# A nanobody against a bacterial TfoX/Sxy family protein

Target, the TfoX/Sxy family protein: MPPDPTLVIRLREACLPHGAVEKSMFGGLAFMVRGHMACGILGRDLMARVGPPAAAAALGRPGVRPMDFTGRPLAGYLYVGPAGTRTDRMLADWVRACVSFVGSLPPRTTGSPRRRAPGKKSGTAGVKAAKSGSRRSPRG

Starting nanobody, numbered sequentially along the chain: DVQLVESGGGLVQPGGSLRLSCAASESDFSWFFMAWYRQGPGEQRELVAVIDFDGDTEYADSVKGRFTISRDNAKNMVYLLMSNLRPEDTAVYYCNRDRNGPWGQGTQVTVSS

Backbone model:
């Protein structure tokens, strides 16, 4: 499904004060802030990167769903359907949350070699031993 | 119509290493997220690793510390560096952004002495 044209216009406006750079993506559109993907559009849904604590806190709000297309929820990401972006104020609040989160990340520099330094620490992706809990006998 | 092509599999001894590659058929194609999955003999396909557009990663517990997913956004390439391979890692490996498909052909990894 192509991105909803009305949401595209609205999200462009909401992202403009934050210096976002628009990037076309397969199936959607992303908005980059200081080199980080902050938010985007997939179909009629806002894709919101708000970070793990904010994502967990938001799950009861209108239109909010976990981003679980991989088969399990991705920490820090949400889909927000039309009920959660009905007004421009609601959309702007989501964008501010996304920008606040990516503003807390280390600056992204083009051309700097990436070593394993940043991605492993402090992530909530800590060791979750219980996840492999299907330790029961295999199906026959 | 975009196709994903996995490559880099092969036969390797336990403790060995392989690097898998995932290429999109179109050079300017960008993805929000990419993931590697694997399917062992008689098993369901399972998630192995995920990388977002910024390069942040998550791993299945069974491969954490041994596998590294990475991406080159300029080339629309995703990689899986597999180290310290074990017989249990034997599977067909697939890259994808959505567990519901469509799926490519995959690349076979066989870990056997």
């Amino acid at each position: 499904m192509p991105p909803d044209p009305t949401l595209v216009i609205r999200l462009r406006e909401a992202c403009l004060p934050h210096g976002a750079v628009e990037k076309s993506m397969f199936g959607g559109l992303a908005f980059m802030v200081r080199g980080h993907m902050a938010c985007g559009i997939l179909g009629r849904d806002l894709m919101a990167r708000v970070g793990p604590p904010a994502a967990a806190a938001a799950l009861g709000r209108p239109g909010v769903r976990p981003m679980d297309f991989t088969g399990r929820p991705l920490a820090g990401y949400l889909y927000v359907g039309p009920a959660g972006t009905r007004t421009d104020r609601m959309l702007a609040d989501w964008v501010r949350a996304c920008v606040s989160f990516v503003g807390s990340l280390p600056p992204r520099t083009t051309g700097s070699p990436r070593r394993r330094a940043p991605g492993k620490k402090s992530g909530t992706a800590g060791v979750k031993a219980a996840k492999s809990g299907s330790r029961r006998s295999p199906r026959g | 119509d975009v196709q994903l092509v996995e490559s880099g599999g092969g036969l390797v001894q336990p403790g060995g290493s392989l690097r898998l590659s995932c290429a999109a058929s179109e050079s300017d194609f960008s993805w929000f997220f990419m993931a590697w999955y694997r399917q062992g003999p008689g098993e369901q396909r399972e998630l192995v690793a995920v990388i977002d557009f910024d390069g942040d990663t998550e791993y299945a517990d069974s491969v954490k510390g041994r596998f590294t997913i990475s991406r080159d956004n300029a080339k629309n390439m995703v990689y899986l560096l597999m180290s310290n391979l074990r017989p249990e890692d034997t599977a067909v490996y697939y890259c994808n952004r959505d567990r519901n498909g469509p799926w490519g052909q995959g690349t076979q990894v066989t870990v056997s002495s």

All structures and binding effects here are model predictions, and experiments could show something different.

## The CDR2 flank and CDR3

The first mutant carries E58Q in the binder's CDR2, where E58 hydrogen-bonds to the backbone of target A75. Its predicted affinity rises above that of the starting design. Q58 keeps the bond and also rests against target L74 and A75, while binder F33 gains contact with target M37. A neutral amide probably suits these nonpolar neighbors better than a carboxylate does. This mutant becomes the incumbent, the design to beat and to build on.

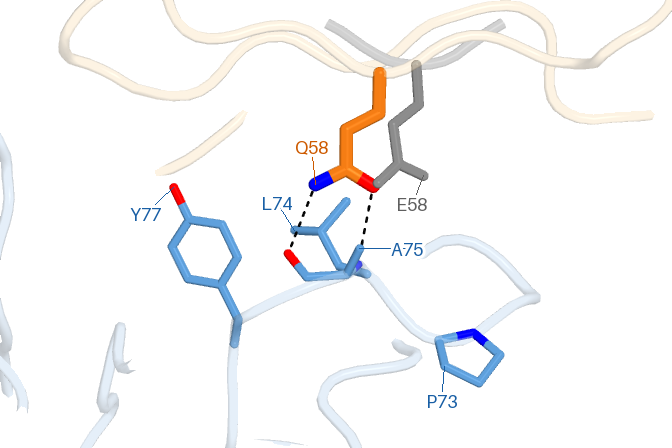
E58Q near target L74 and A75, with the old side chain gray, the new one orange and target residues blue. Dashes in these pictures mark polar contacts in a single prediction; the text follows the consensus of the predictions, so the two can differ.

The binder is next altered by D54Q, Q58W and R99H. D54 forms a salt bridge with target R49 and hydrogen bonds with H36 and R108, Q58 holds target L74 and A75, and R99 lies along target F69 to G71. The predicted grip loosens greatly. Q54 gives up the salt bridge and W58 finds no steady partner, although H99 adds hydrogen bonds to the target backbone. Losing the useful glutamine at 58 plausibly contributes, but the swaps cannot be separated. The incumbent stays.

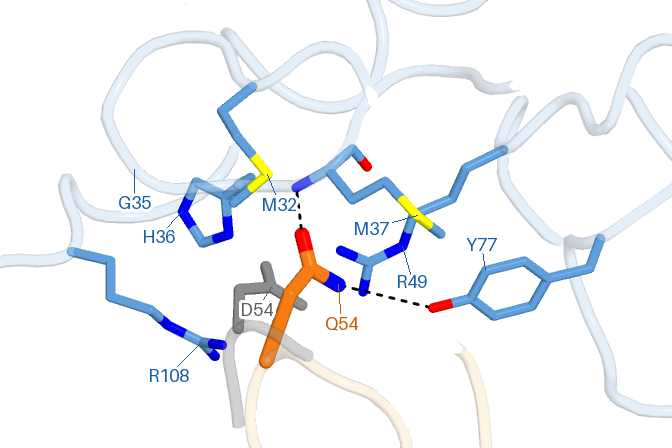
D54Q among target H36, M37, R49 and R108.

Y59W and R99K come together. The backbone of Y59 hydrogen-bonds to target R72, and R99 makes a backbone bond with target F69 while lying against T70 and G71. The prediction is an improvement on the incumbent. K99 preserves the backbone bond and the contacts with T70 and G71, whereas W59 has no lasting contact. These contacts do not explain the gain. Both swaps are carried forward.

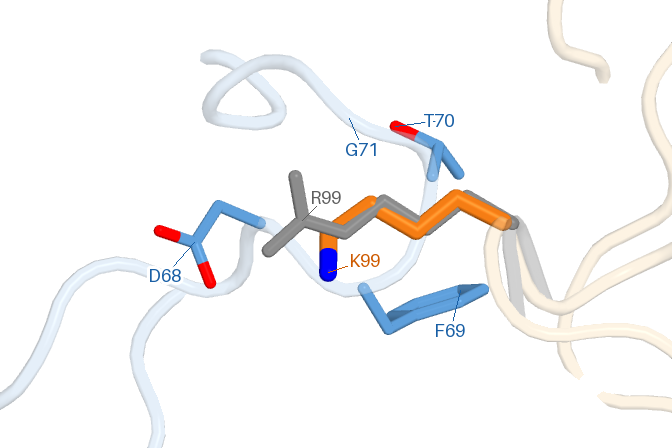
R99K beside target F69, T70 and G71, with the old binder laid onto the new pose.

## CDR1 and the tip of CDR2

The next mutant pairs S30G with D54S. In CDR1, S30 touches target M25 and shares a backbone hydrogen bond with F26. In CDR2, D54 engages target H36, M37 and R49. Relative to the incumbent, the pair makes a better predicted binder. G30 keeps the backbone bond. S54 loses the salt bridge but nestles against target H36 and M37, with hydrogen bonds to M37 and R108, and binder D56 gains contacts with target H36 and R49. A small polar residue at 54 may let the loop settle closer, though G30 could share the credit. Both swaps stay.

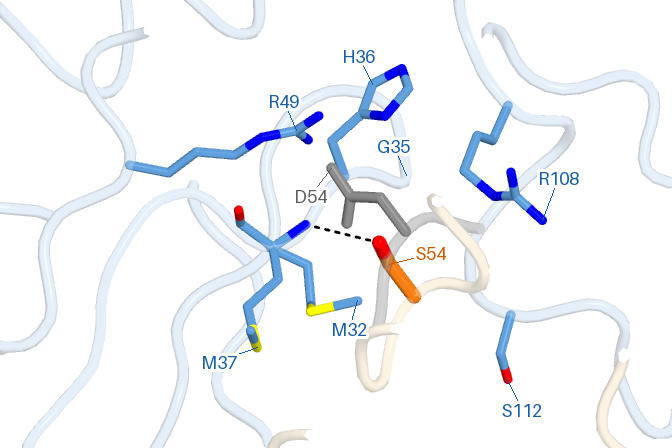
D54S among target H36, M37, R49 and R108.

G30N, F32Y and R97E follow. G30 has its backbone bond to target F26, F32 fills a largely nonpolar pocket lined by target M25, L29, M37 and M47, and R97 only grazes target F69. The mutant is predicted to bind about as strongly as the incumbent. In a shifted pose, Y32 occupies the pocket and hydrogen-bonds to the backbone of target L29 and I41, and E97 meets target F69. However, the backbone bond at 30 disappears, as does one from binder Y37 to target T70. Gains and losses may cancel, and the incumbent remains.

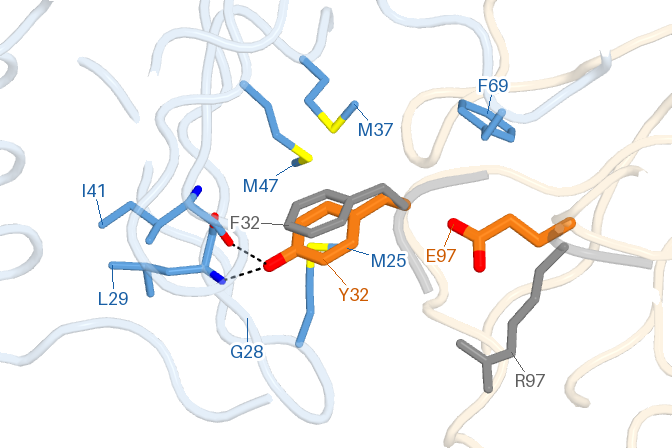
F32Y and R97E with target M25, L29, M37, I41, M47 and F69.

W31G, F32N and Q58E make up the next mutant. W31 leans on target F26, F32 sits in the methionine-rich pocket, and Q58 meets target L74 and A75. Affinity probably sinks below the incumbent's. The pose moves: G31 takes over the backbone bond to target F26, and N32 leaves the pocket to touch F26. Removing aromatic bulk likely costs hydrophobic burial. E58 keeps the glutamine's contacts but restores the charge that the first mutant disfavored. None of these swaps is kept.

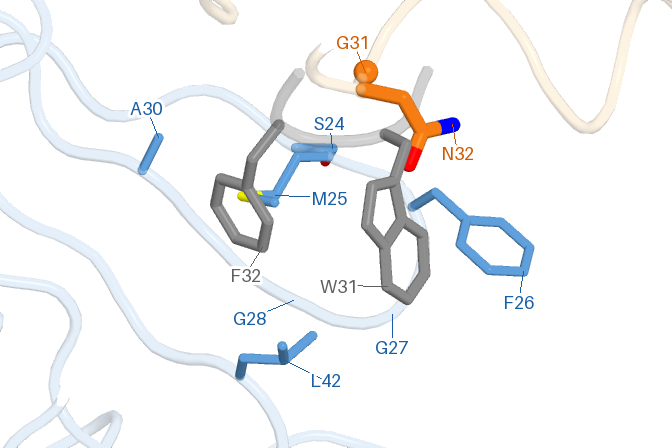
F32N and W31G near target M25, F26, G28 and A30.

The binder is then altered by F32I and G55E. Besides the methionines, F32 reaches target G28, L29, A30 and L42, while G55 just brushes target R108. The modelled grip weakens. I32 retains only the methionines, and binder F33 loses target M47. E55 forms a salt bridge with target R108, but an exposed ion pair may be poor compensation for an underfilled pocket in this pose. The incumbent stands.

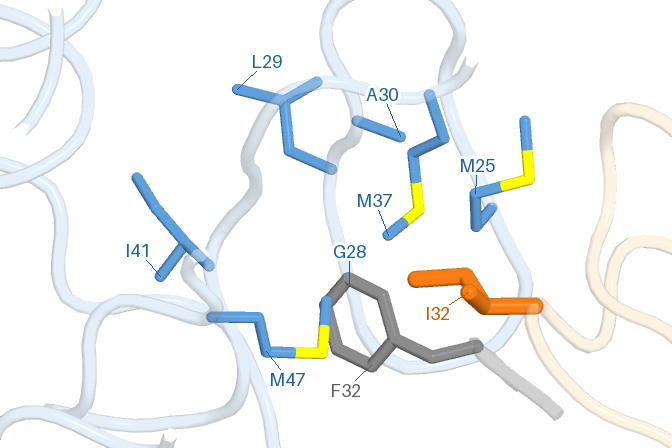
F32I among target M25, G28, L29, A30, M37 and M47.

Next come S27T, G55A and W59L. S27 touches target F26, G55 is at the fringe of target R108, and W59 has no steady partner. The prediction shows essentially no change from the incumbent. T27 lets go of F26, A55 still only skims R108, and L59 stays clear of the target. These positions seem peripheral enough to tolerate such swaps, which are not carried forward.

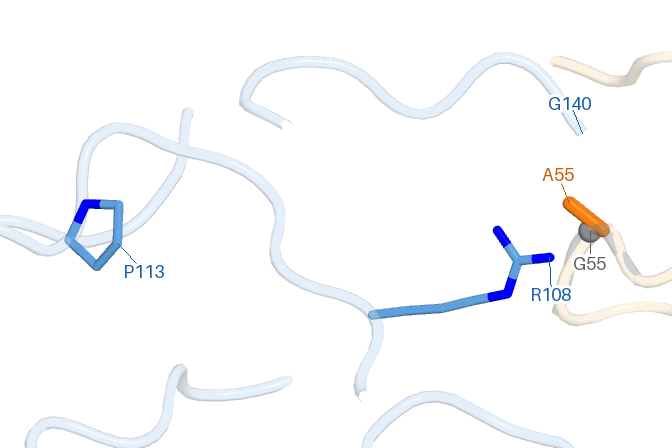
G55A near target R108 and P113.

## The central face and its rim

F33L is combined with T57Q. F33 sits in a hydrophobic patch formed by target M37, M47, M67, F69, L74 and Y77, whereas T57 makes no consistent contact. Relative to the incumbent, the result is a poorer predicted binder. The pose shifts, and L33 reaches only target M67, F69 and L74, while Q57 remains unengaged. The likeliest reason is that leucine cannot span the patch as a phenyl ring does. Both swaps are dropped.

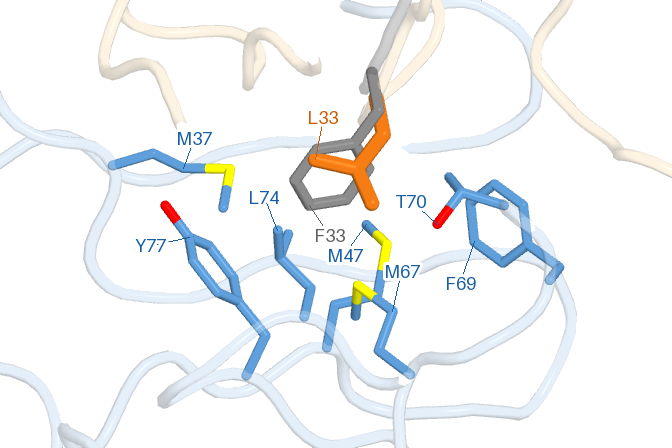
F33L among target M37, M47, M67, F69, L74 and Y77.

Another mutant carries S27D, V50T and S54L. S27 touches target F26, V50 rests on target L74, and S54 fits against target H36 and M37. It is predicted to bind far less strongly than the incumbent. No reliable binding arrangement emerges, so its contacts cannot be read. Leucine might crowd the serine's site, and the other swaps put polar groups beside hydrophobic residues, but these are conjectures. The incumbent is retained.

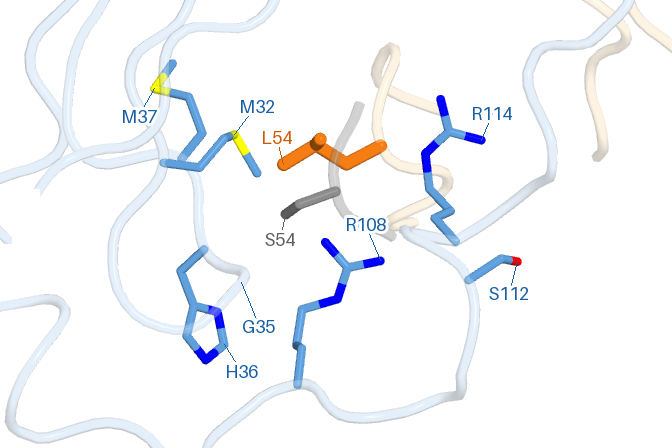
S54L near target H36, M37 and R108.

W31Y, F53P and T57A are tried together. W31 touches target F26, F53 covers target K23, M25 and M32, and T57 has no regular partner. Affinity probably rises above the incumbent's. The pose shifts, and Y31 takes over the surface F53 covered, adding backbone hydrogen bonds with target S24 and F26. P53 lies against target M37, and A57 stays unengaged. Binder F32 now touches target F26 instead of filling its old pocket. Proline may make room for a tyrosine that offers both ring contact and backbone pairing, although no swap is tested alone. All three are carried forward.

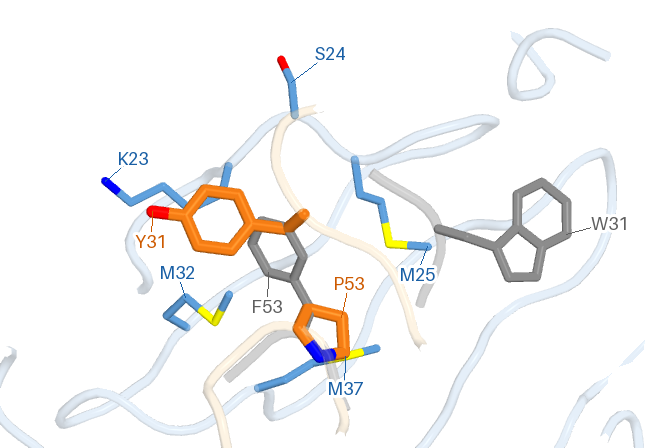
W31Y and F53P with target K23, S24, M25, M32 and M37, the old binder laid onto the new pose.

The binder is altered by V50H alone, at a valine that contacts target T70 and L74. The predicted grip loosens. H50 keeps L74 but loses T70, and binder Q58 slips off target L74. The larger, more polar ring probably fits badly where a compact nonpolar side chain sat, so valine stays.

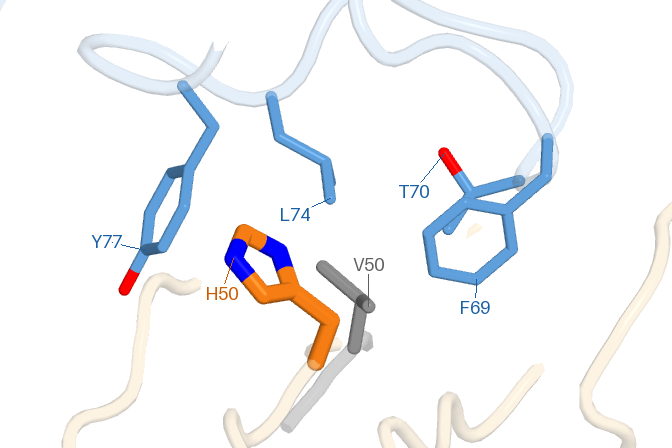
V50H among target F69, T70, L74 and Y77.

## CDR1, CDR3 and the edge near target R108

Y31E, S54D and R97K arrive together. Y31 lies along target K23 to F26 and against M32, S54 meets target M32, H36, M37 and R108, and R97 touches target F26. The prediction is a large regression from the incumbent. In a shifted pose, E31 forms a salt bridge with target K23, and D54 forms others with target R49 and R108. Yet the backbone bonds at 31 vanish, D54 loses target M32 and M37, and K97 disengages. Charge pairing apparently cannot replace that close fit. The mutant is set aside.

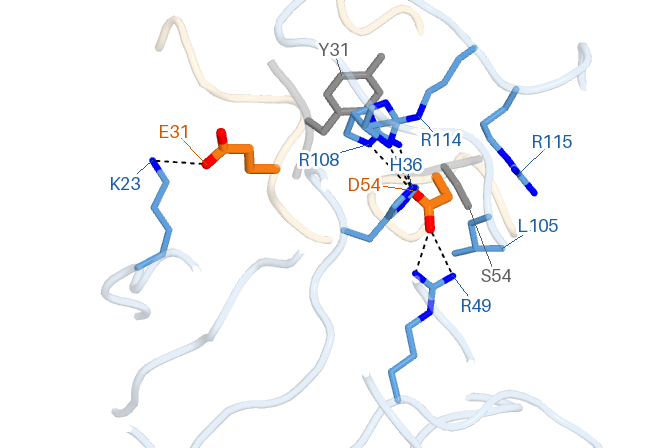
S54D and Y31E with target K23, H36, R49 and R108, the old binder laid onto the new pose.

F32Y is now tested alone, with F32 touching only target F26. Relative to the incumbent, it makes a roughly equivalent predicted binder. Y32 has only glancing contact with target M25 and F26, which suggests that this position matters less outside the pocket. F32 is kept.

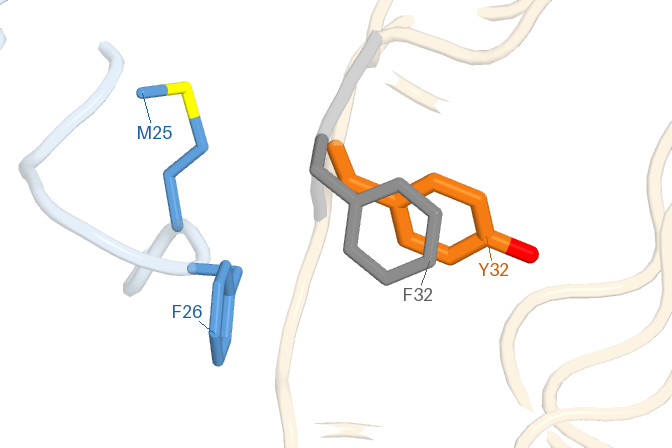
F32Y beside target M25 and F26.

G30S is paired with F32I. G30 grazes target S24, and F32 rests on target F26. The mutant is expected to bind about as strongly as the incumbent. S30 makes only faint contacts and I32 still reaches F26, although binder Y31 loses its backbone bond to that residue. Isoleucine appeared in a weaker mutant when position 32 filled the pocket, so its tolerance here probably reflects the new pose. The incumbent is unchanged.

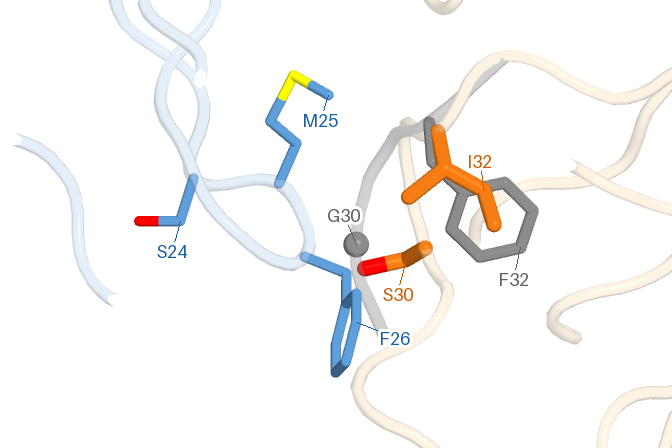
F32I and G30S near target S24, M25 and F26.

G55W, R97W and D98V are introduced together. G55 brushes target R108, R97 contacts target F26, and D98 grazes target F69. Affinity probably falls below the incumbent's. W55 lies against target R108 and P113, but W97 leaves F26, and both it and V98 merely skim F69. The pose shifts, and despite new nonpolar contacts from binder F32 and F33, binder Y31 and Y37 lose hydrogen bonds to the backbone of target F26 and T70, respectively. The added bulk may displace these anchors. The swaps are dropped.

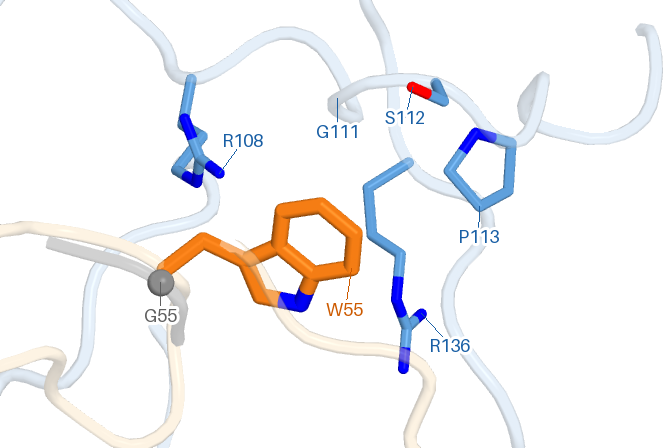
G55W near target R108 and P113.

## What the target wants

The best design is the incumbent established by W31Y, F53P and T57A, which also carries S30G, D54S, E58Q, Y59W and R99K. It is predicted to bind far better than the start, with a confidently modelled interface.

Final sequence: DVQLVESGGGLVQPGGSLRLSCAASESDFGYFFMAWYRQGPGEQRELVAVIDPSGDAQWADSVKGRFTISRDNAKNMVYLLMSNLRPEDTAVYYCNRDKNGPWGQGTQVTVSS

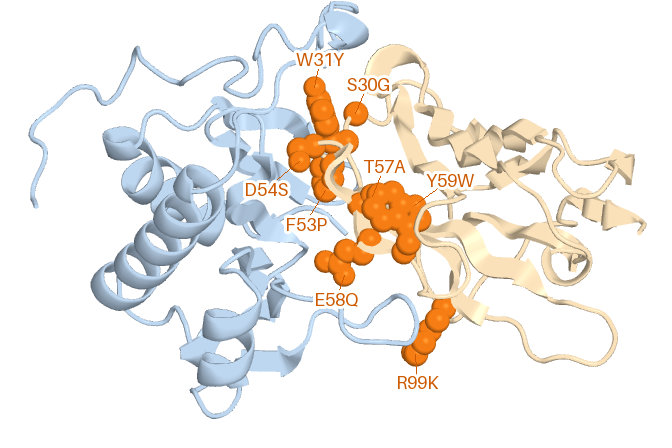
The final complex, with the target pale blue, the binder pale orange and side chains that differ from the start as orange spheres.

The predictions favor an aromatic center, with binder F33 spanning target M37, M67, F69, L74 and Y77. Beside it, they favor compact, nonpolar V50 against target T70 and L74, and neutral Q58 against target L74 and A75. These last two preferences rest on single swaps and are the clearest.

Evidence from combined swaps favors Y31 along the target's K23 to F26 stretch, together with P53 and a small polar S54 near target H36 and M37. Binder D52 hydrogen-bonds to target Y77, and D56 supplies the charge facing target R49 and R108, though neither was varied. Binder Y37 and K99 hold the target backbone at T70 and F69. Positions 30, 32 and 59 appear more forgiving.

The predictions argue against shrinking F33, placing histidine at 50 or returning an acid to 58. More tentatively, they discourage longer side chains at 54, added bulk at 55 and 97, and salt bridges gained at the expense of close packing and backbone hydrogen bonds.